A lone tyrosine, flanked by two arginines, marks one end of an otherwise greasy site on the target, a coenzyme Q-binding protein COQ10 START domain-containing protein from Actinomycetes.

The target sequence, possibly one domain of the protein, is: MPEFELHTTIQAPSQACFDLSLSVDAHRESMGDSGEQAVAGVTSGHMALGDAVTWRARHFGLPFTMTSSITAYDAPHRFVDEQVSGPFKEWWHEHTFEATPDGGTHMTDRVRFRAPLGPLGSIAETLALNRYLPRLLEERNAWLKATLESV

The starting design, a 91-residue minibinder, is: MSAADRERAEREIRAGKRRAERLLAELERRTEEMERFFEAGGSAVTRRDHLYYAALLALRDLLKANRDDLEVLKQIYTVATMVIGGYDMFQ

Backbone model:
Amino acid sequence: MPEFELHTTIQAPSQACFDLSLSVDAHRESMGDSGEQAVAGVTSGHMALGDAVTWRARHFGLPFTMTSSITAYDAPHRFVDEQVSGPFKEWWHEHTFEATPDGGTHMTDRVRFRAPLGPLGSIAETLALNRYLPRLLEERNAWLKATLESV
Amino acid sequence: MSAADRERAEREIRAGKRRAERLLAELERRTEEMERFFEAGGSAVTRRDHLYYAALLALRDLLKANRDDLEVLKQIYTVATMVIGGYDMFQ
């Protein structure tokens, strides 16, 4: 099972980091106007345990949809989102938030995923694991950091 | 089956075919680009280049064989996005 882990230090309280990470509105804004759109489920506000959102995005001019739900929730320390339906064979994303002594937060993203199509999917996992998928989340996390630190 | 249901189904099939043709053109373009790169290559060619090319060929052939299967097309699009995105990030 391919897995990667990201670490981000944010100069903001862990409750603020947790809340913004669960904001559907913030997620939409972090991906830009032409990026992902929340089209079903919780389409505005904040997600909580058992909530789901269906996102629509485009790749090569083609619409893709992914429905994710919150499957673990321990505010402000941890939540997990998992794919319920979508393009991956499996998608599991753990978010943890640890308060630092200086009043900031150490945020950790741990992702496990599986591509479809067997051995061809395994090649895709190899090509995407080291840079492509981590980079997408790093861009999101940079947006979160900038937003939280500007208040 | 109502006339409206039939029309919706037909639109979805046509949209799927257009999406498949666009992806096929992209895969063919990238396949040709890699073939020219290999012809010019020498020691600059890496293992990632070979993995990428193998995946492009497999995706192209799989797409040609499954143009009318929307579930398989969805899986092909997912894998193609990862292959192309993963490779382009290293360029």

Nothing here is measured in a lab: the structures are computed, and each outcome is a model's judgement of the interface. At the start, the binder's second and third helices lie against the target's loop residues Pro116 and Leu117 and its helical stretch from Leu120 to Arg135. The third also reaches target Phe60, Leu62, Phe64 and Pro87. Each variant is built on the best design so far, the parent sequence, and compared with it.

The swap Q75V, in the binder's third helix, is predicted to bind much worse. Gln75 rests against target Pro116 and Leu117, and with valine the model cannot place the binder reliably. Valine looks suited to such nonpolar neighbours, but its shorter, branched side chain apparently fits poorly in this sequence.

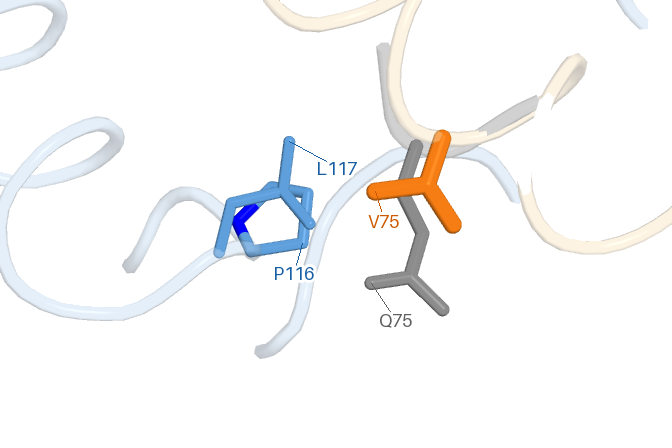
Q75V is overlaid on the parent's pose, with the old side chain gray, the new one orange, and target Pro116 and Leu117 blue. These views use one predicted model apiece and draw its polar contacts as dashes; the discussion ignores those that don't recur across predictions.

Y77F, on the same helix, gives a variant predicted to bind better. Both rings lie against Leu62 and Phe64 in the target's strands, while binder Phe90 loses its contact with target Arg131. Removing the hydroxyl plausibly suits the two hydrophobic partners, whose side chains offer it no hydrogen bond. This variant becomes the parent sequence.

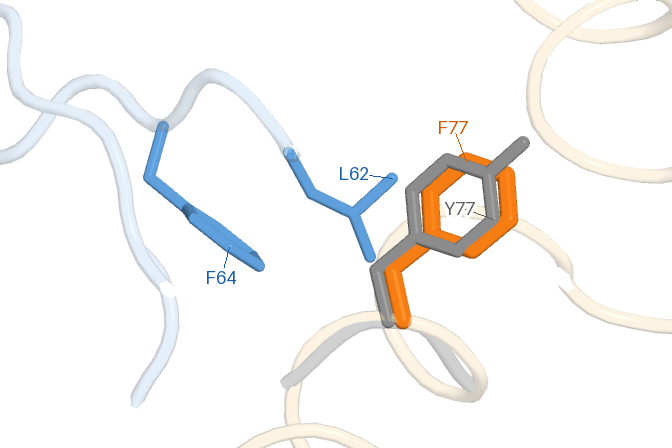
Y77F is shown beside target Leu62 and Phe64.

With A54R and Q75V together, predicted binding is far worse. Ala54, in the binder's second helix, has no steady target contact, Gln75 touches target Pro116 and Leu117, and the variant has no trustworthy docked position. The valine could account for this, so the arginine's effect is unknown.

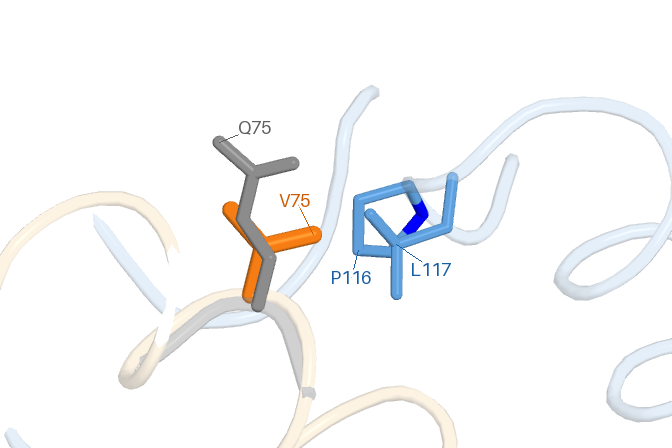
Q75V from the double swap is laid onto the parent's pose near target Pro116 and Leu117.

T78R is expected to bind much worse. From the binder's third helix, Thr78 hydrogen bonds to the backbone of target Pro87 and nestles against both Pro87 and Pro116. Arginine leaves the docking uncertain, probably because a long, charged chain cannot copy that close fit between two loops.

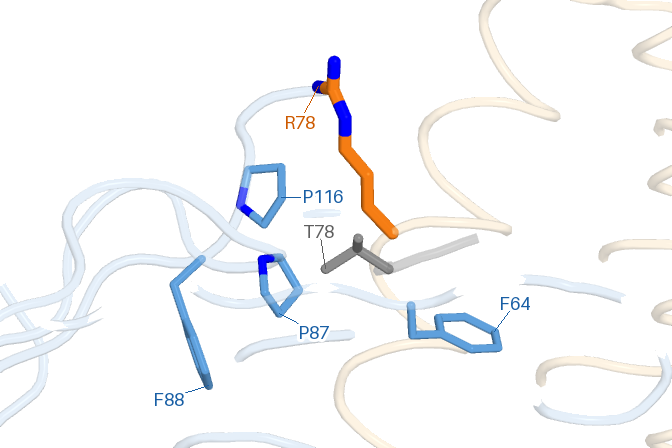
T78R appears with target Phe64, Pro87, Phe88 and Pro116.

Q75V alone, now on the parent sequence carrying Phe77, is again predicted to bind far worse. Glutamine's contacts with target Pro116 and Leu117 give way to an unreliable model of the complex, so Phe77 is not enough to make valine acceptable.

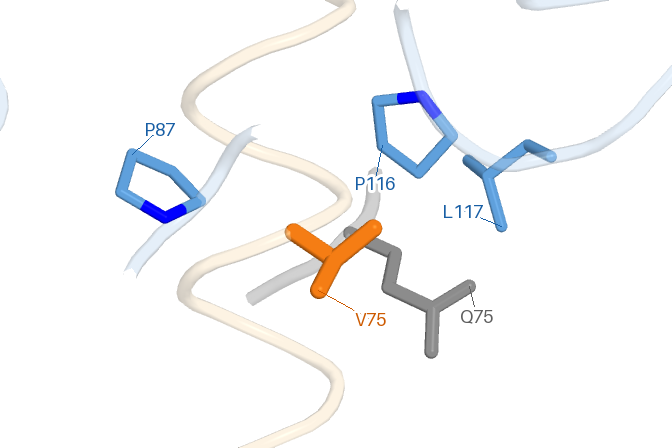
Q75V is drawn with target Pro87, Pro116 and Leu117.

A3P leaves predicted binding about the same. The position is at the beginning of the binder's first helix, and neither residue keeps any contact with the target. Proline disrupts the middle of a helix but is often tolerated in the first turn. The swap is not kept.

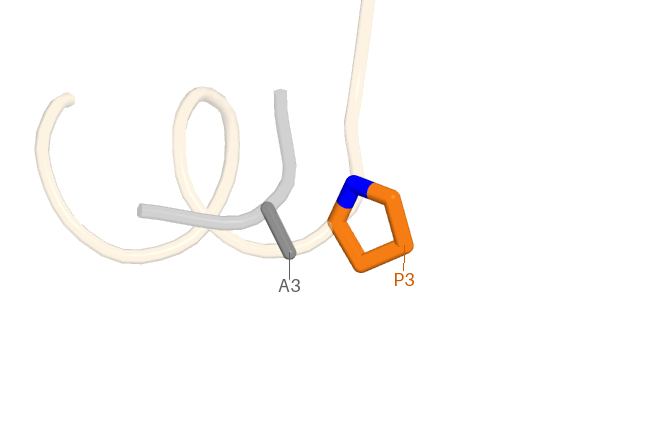
A3P is shown with no target residue near enough to draw.

M89L, near the end of the third helix, is predicted to bind about as well as the parent sequence. Binder Met89 leans on target Tyr132 and Arg135, and leucine keeps both while adding Arg131. The two similarly sized hydrophobic residues seem interchangeable here, and an extra contact need not bring a gain. Methionine stays.

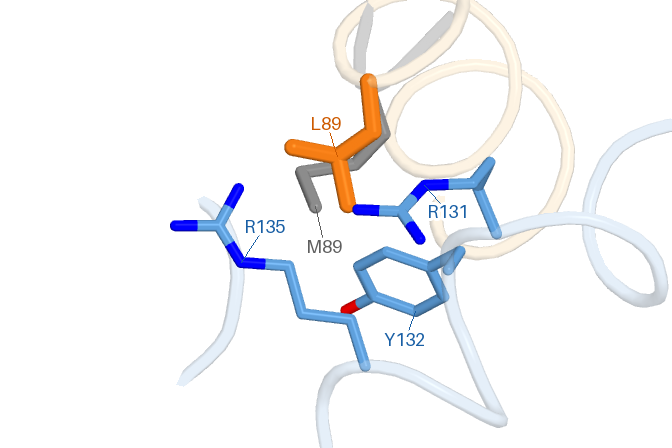
M89L sits beside target Arg131, Tyr132 and Arg135.

For I76H, also in the third helix, the prediction is much worse binding. Isoleucine and histidine both only graze target Leu117, so the contacts do not explain the loss. One possibility is that Ile76 supports packing within the binder, which a polar ring would disturb.

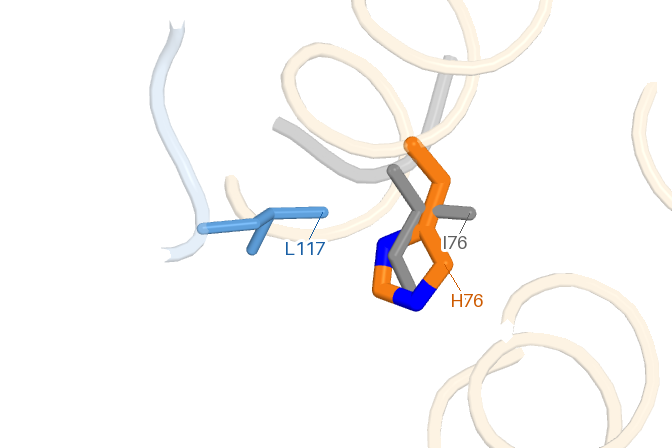
I76H is shown next to target Leu117.

Combining R48D with Q75V yields a variant predicted to bind far better. In the binder's second helix, Arg48 touches target Leu127 and hydrogen bonds to its backbone. Asp48 still touches Leu127 but trades that bond for a salt bridge with target Arg131. Val75 lies against target Pro116 and Leu117, as glutamine does.

The wider interface shifts too. Binder Leu51 and Ala55 now meet target Ile123, and binder Tyr52 meets target Leu127. Binder Arg19 leaves target Pro63, while binder Thr78 loses its hydrogen bond to Pro87 and its contact with Pro116. Only Asp48 separates this variant from the one with Phe77 and Val75, so it accounts for the rescue, probably by replacing a positive charge with a negative one near Arg131. Whether valine adds anything alongside it is untested. Both swaps enter the parent sequence.

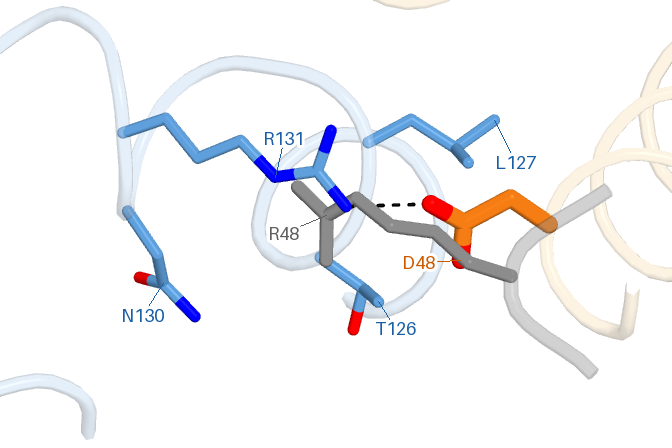
R48D is drawn with target Thr126, Leu127, Asn130 and Arg131.

A55L makes predicted binding much worse. Binder Ala55 now sits against target Ile123, and with leucine the model finds no convincing arrangement of the two proteins. Where helices approach closely, there may be room for a methyl group and little more.

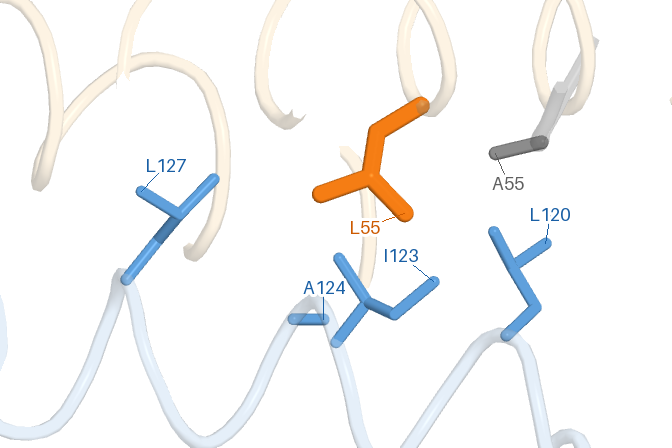
A55L appears among target Leu120, Ile123, Ala124 and Leu127.

The F90V variant is expected to bind far worse. In the parent sequence, Phe90 spreads from the end of the third helix across target Ala128, Arg131, Tyr132 and Arg135, whereas valine reaches only Arg131. A broad ring can cover both a tyrosine and the nonpolar stems of arginines, and valine is probably too small for that job.

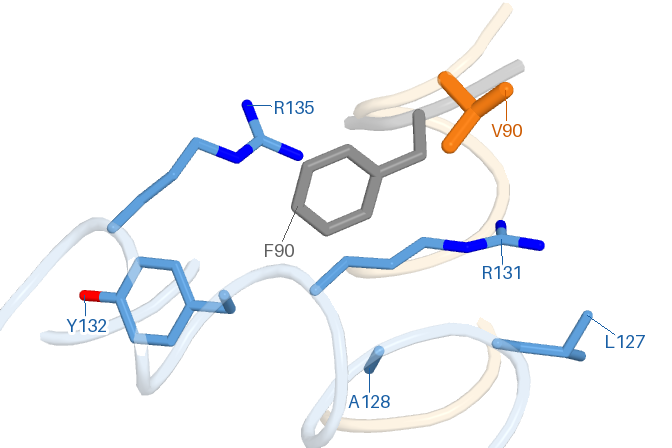
F90V is shown with target Leu127, Ala128, Arg131, Tyr132 and Arg135.

With A55G, modelled binding is essentially unchanged. Alanine's contact with target Ile123 fades to a light brush against Leu120 and Ile123, and binder Leu51 moves from target Ile123 to Thr126. Taken with the leucine result, this suggests that smallness matters more than the methyl contact itself. The parent sequence keeps alanine.

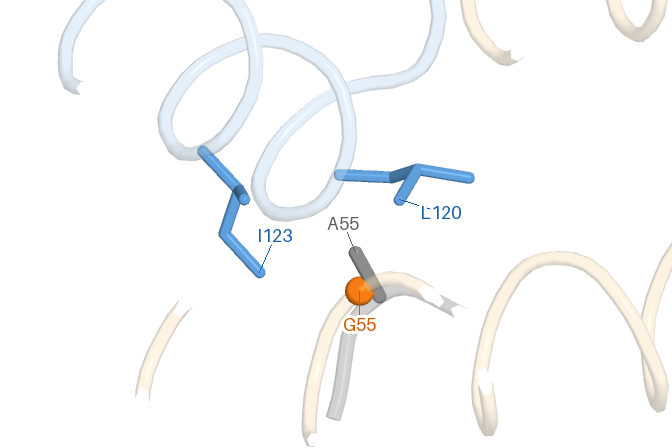
A55G lies beside target Leu120 and Ile123.

Y52D, in the second helix, is predicted to bind much worse. Binder Tyr52 covers target Leu127, and the aspartate variant cannot be docked with confidence. It likely suffers from losing the ring and bringing a charge up to a leucine. An acid that suits position 48 need not suit the next turn of the helix.

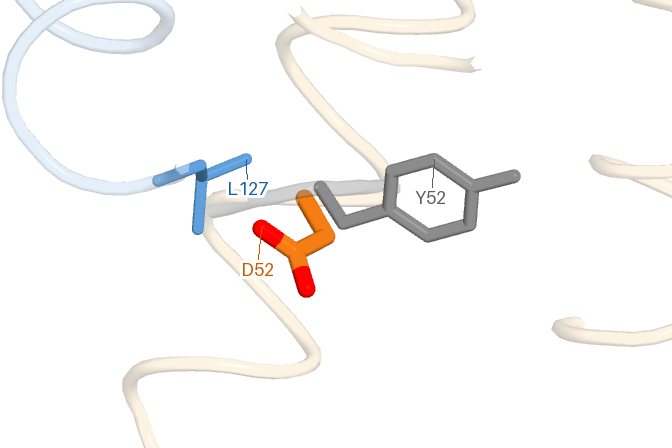
Y52D is overlaid on the parent's pose beside target Leu127.

After the swap M82N, computed binding is far worse. Met82 extends from the binder's third helix to target Pro87, Ala124 and Leu129, and asparagine leaves the binder's placement in doubt. A flexible, nonpolar chain can fill the space between loop and helix, which a short, polar amide presumably cannot.

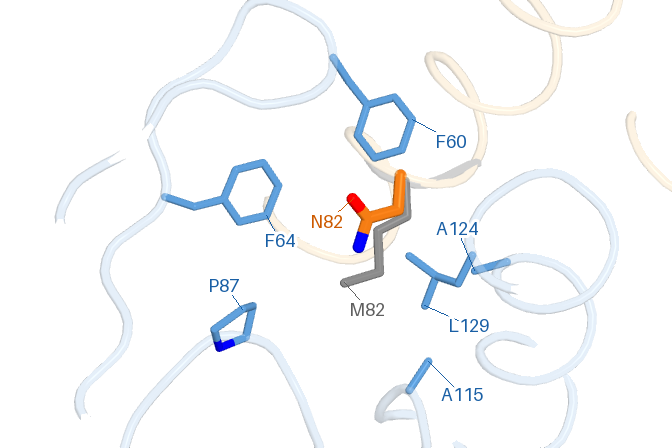
M82N is laid onto the parent's pose among target Phe60, Phe64, Pro87, Ala115, Ala124 and Leu129.

A55Y paired with G86I is predicted to bind much worse. Binder Ala55 contacts target Ile123, while Gly86, in the third helix, skims target Phe60, Leu127 and Ala128. With both enlarged, no dependable complex emerges. Crowding is a reasonable guess, though this variant cannot assign it to either swap.

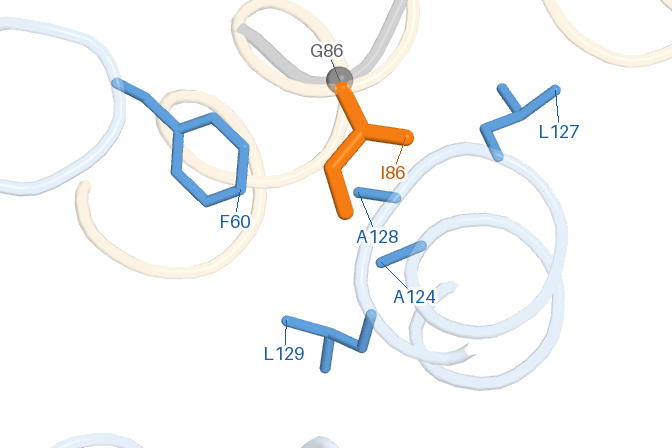
G86I is overlaid on the parent's pose with target Phe60, Ala124, Leu127, Ala128 and Leu129.

G86F on its own gives far worse predicted binding. Where glycine makes only glancing contact, the ring presses on target Phe88, Ala124, Leu127, Ala128 and Tyr132. Binder Asp48 also gains a hydrogen bond to target Asn130, and binder Met82 reaches Phe88. However, binder Thr81, Met82 and Met89 lose target Leu62, Leu129 and Phe60, respectively. The ring may act as a wedge, making contacts of its own while unseating the third helix.

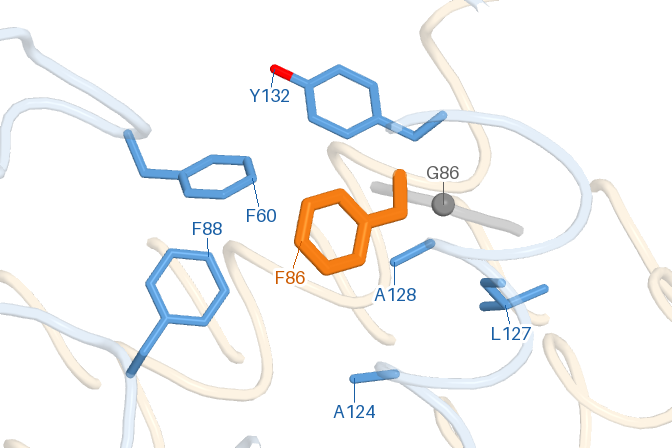
G86F is drawn with target Phe60, Phe88, Ala124, Leu127, Ala128 and Tyr132.

L51M, in the second helix, is expected to bind much worse. Methionine retains leucine's contact with target Ile123 and adds Thr126, but binder Phe90 slips off target Ala128 and Arg135. The longer chain may shift the binder at Phe90's expense, although these changes only partly explain so large a drop.

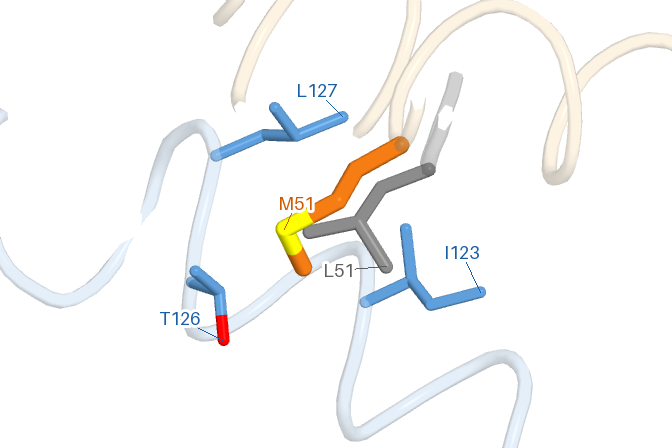
L51M appears beside target Ile123, Thr126 and Leu127.

When D48E and F90R are made together, the variant is predicted to bind far worse. Binder Glu48 still touches target Leu127 but forms no salt bridge, and binder Arg90 merely brushes target Arg131 in place of phenylalanine's broad contact. Binder Tyr52 and Ala55 lose their partners and Thr81 leaves target Leu62, while binder Arg19 gains target Pro63 and binder Met82 gains target Phe113 and Ala115. Glutamate may be too long for the salt bridge, and Arg90 may be repelled by the target's arginines, but the two effects cannot be separated.

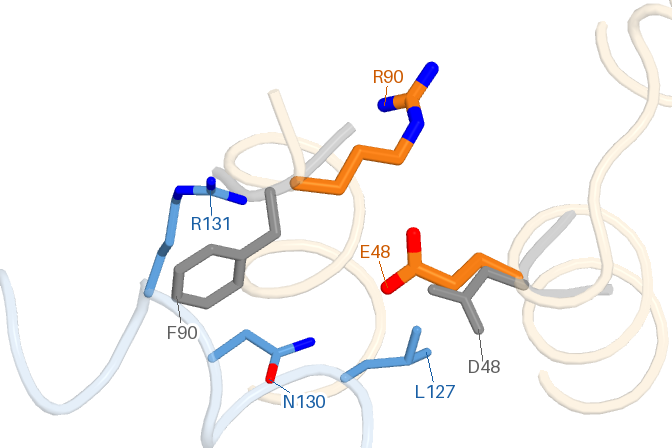
F90R and D48E are shown with the parent binder laid onto the variant's pose, near target Leu127, Asn130 and Arg131.

The best design overall carries R48D, Q75V and Y77F. Its interface is modelled with confidence, and it is predicted to bind far better than the starting design.

Its sequence is: MSAADRERAEREIRAGKRRAERLLAELERRTEEMERFFEAGGSAVTRDDHLYYAALLALRDLLKANRDDLEVLKVIFTVATMVIGGYDMFQ

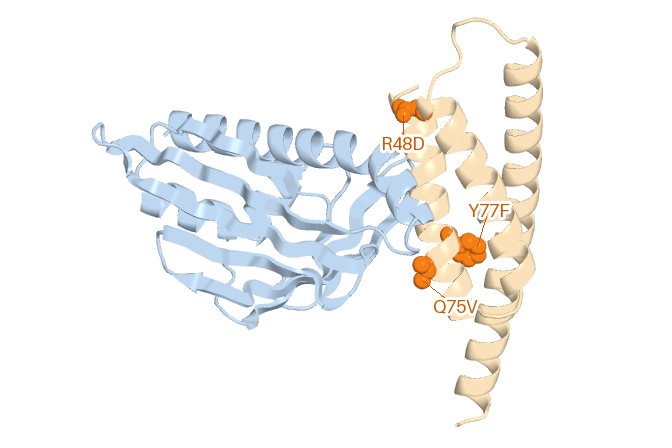
The whole final complex shows the target in pale blue and the binder in pale orange, with side chains that differ from the start as orange spheres.

For this target, the predictions favor two largely hydrophobic helical faces with a negative charge at the edge, where binder Asp48 pairs with target Arg131. On the second helix, they favor Leu51 and Tyr52 against target Ile123 and Leu127, with alanine or glycine at 55. Binder Ala58, Leu59 and Leu62 cover target Leu120 and Leu117, though no variant tests them.

On the third helix, the predictions favor compact Thr78 by target Pro87, long nonpolar Met82, glycine at 86, methionine or leucine at 89, and aromatic Phe90 across target Tyr132 and its flanking arginines. Binder Val79 and Val83, also untested, complete that face. Ile76 is preferred to histidine and Phe77 to tyrosine, although neither is a steady contact in the final model. Val75 is accepted only in designs that also carry Asp48. The predictions argue against bulk at binder positions 55 and 86, methionine at 51, arginine at 78, and short or polar replacements at 52, 82 and 90.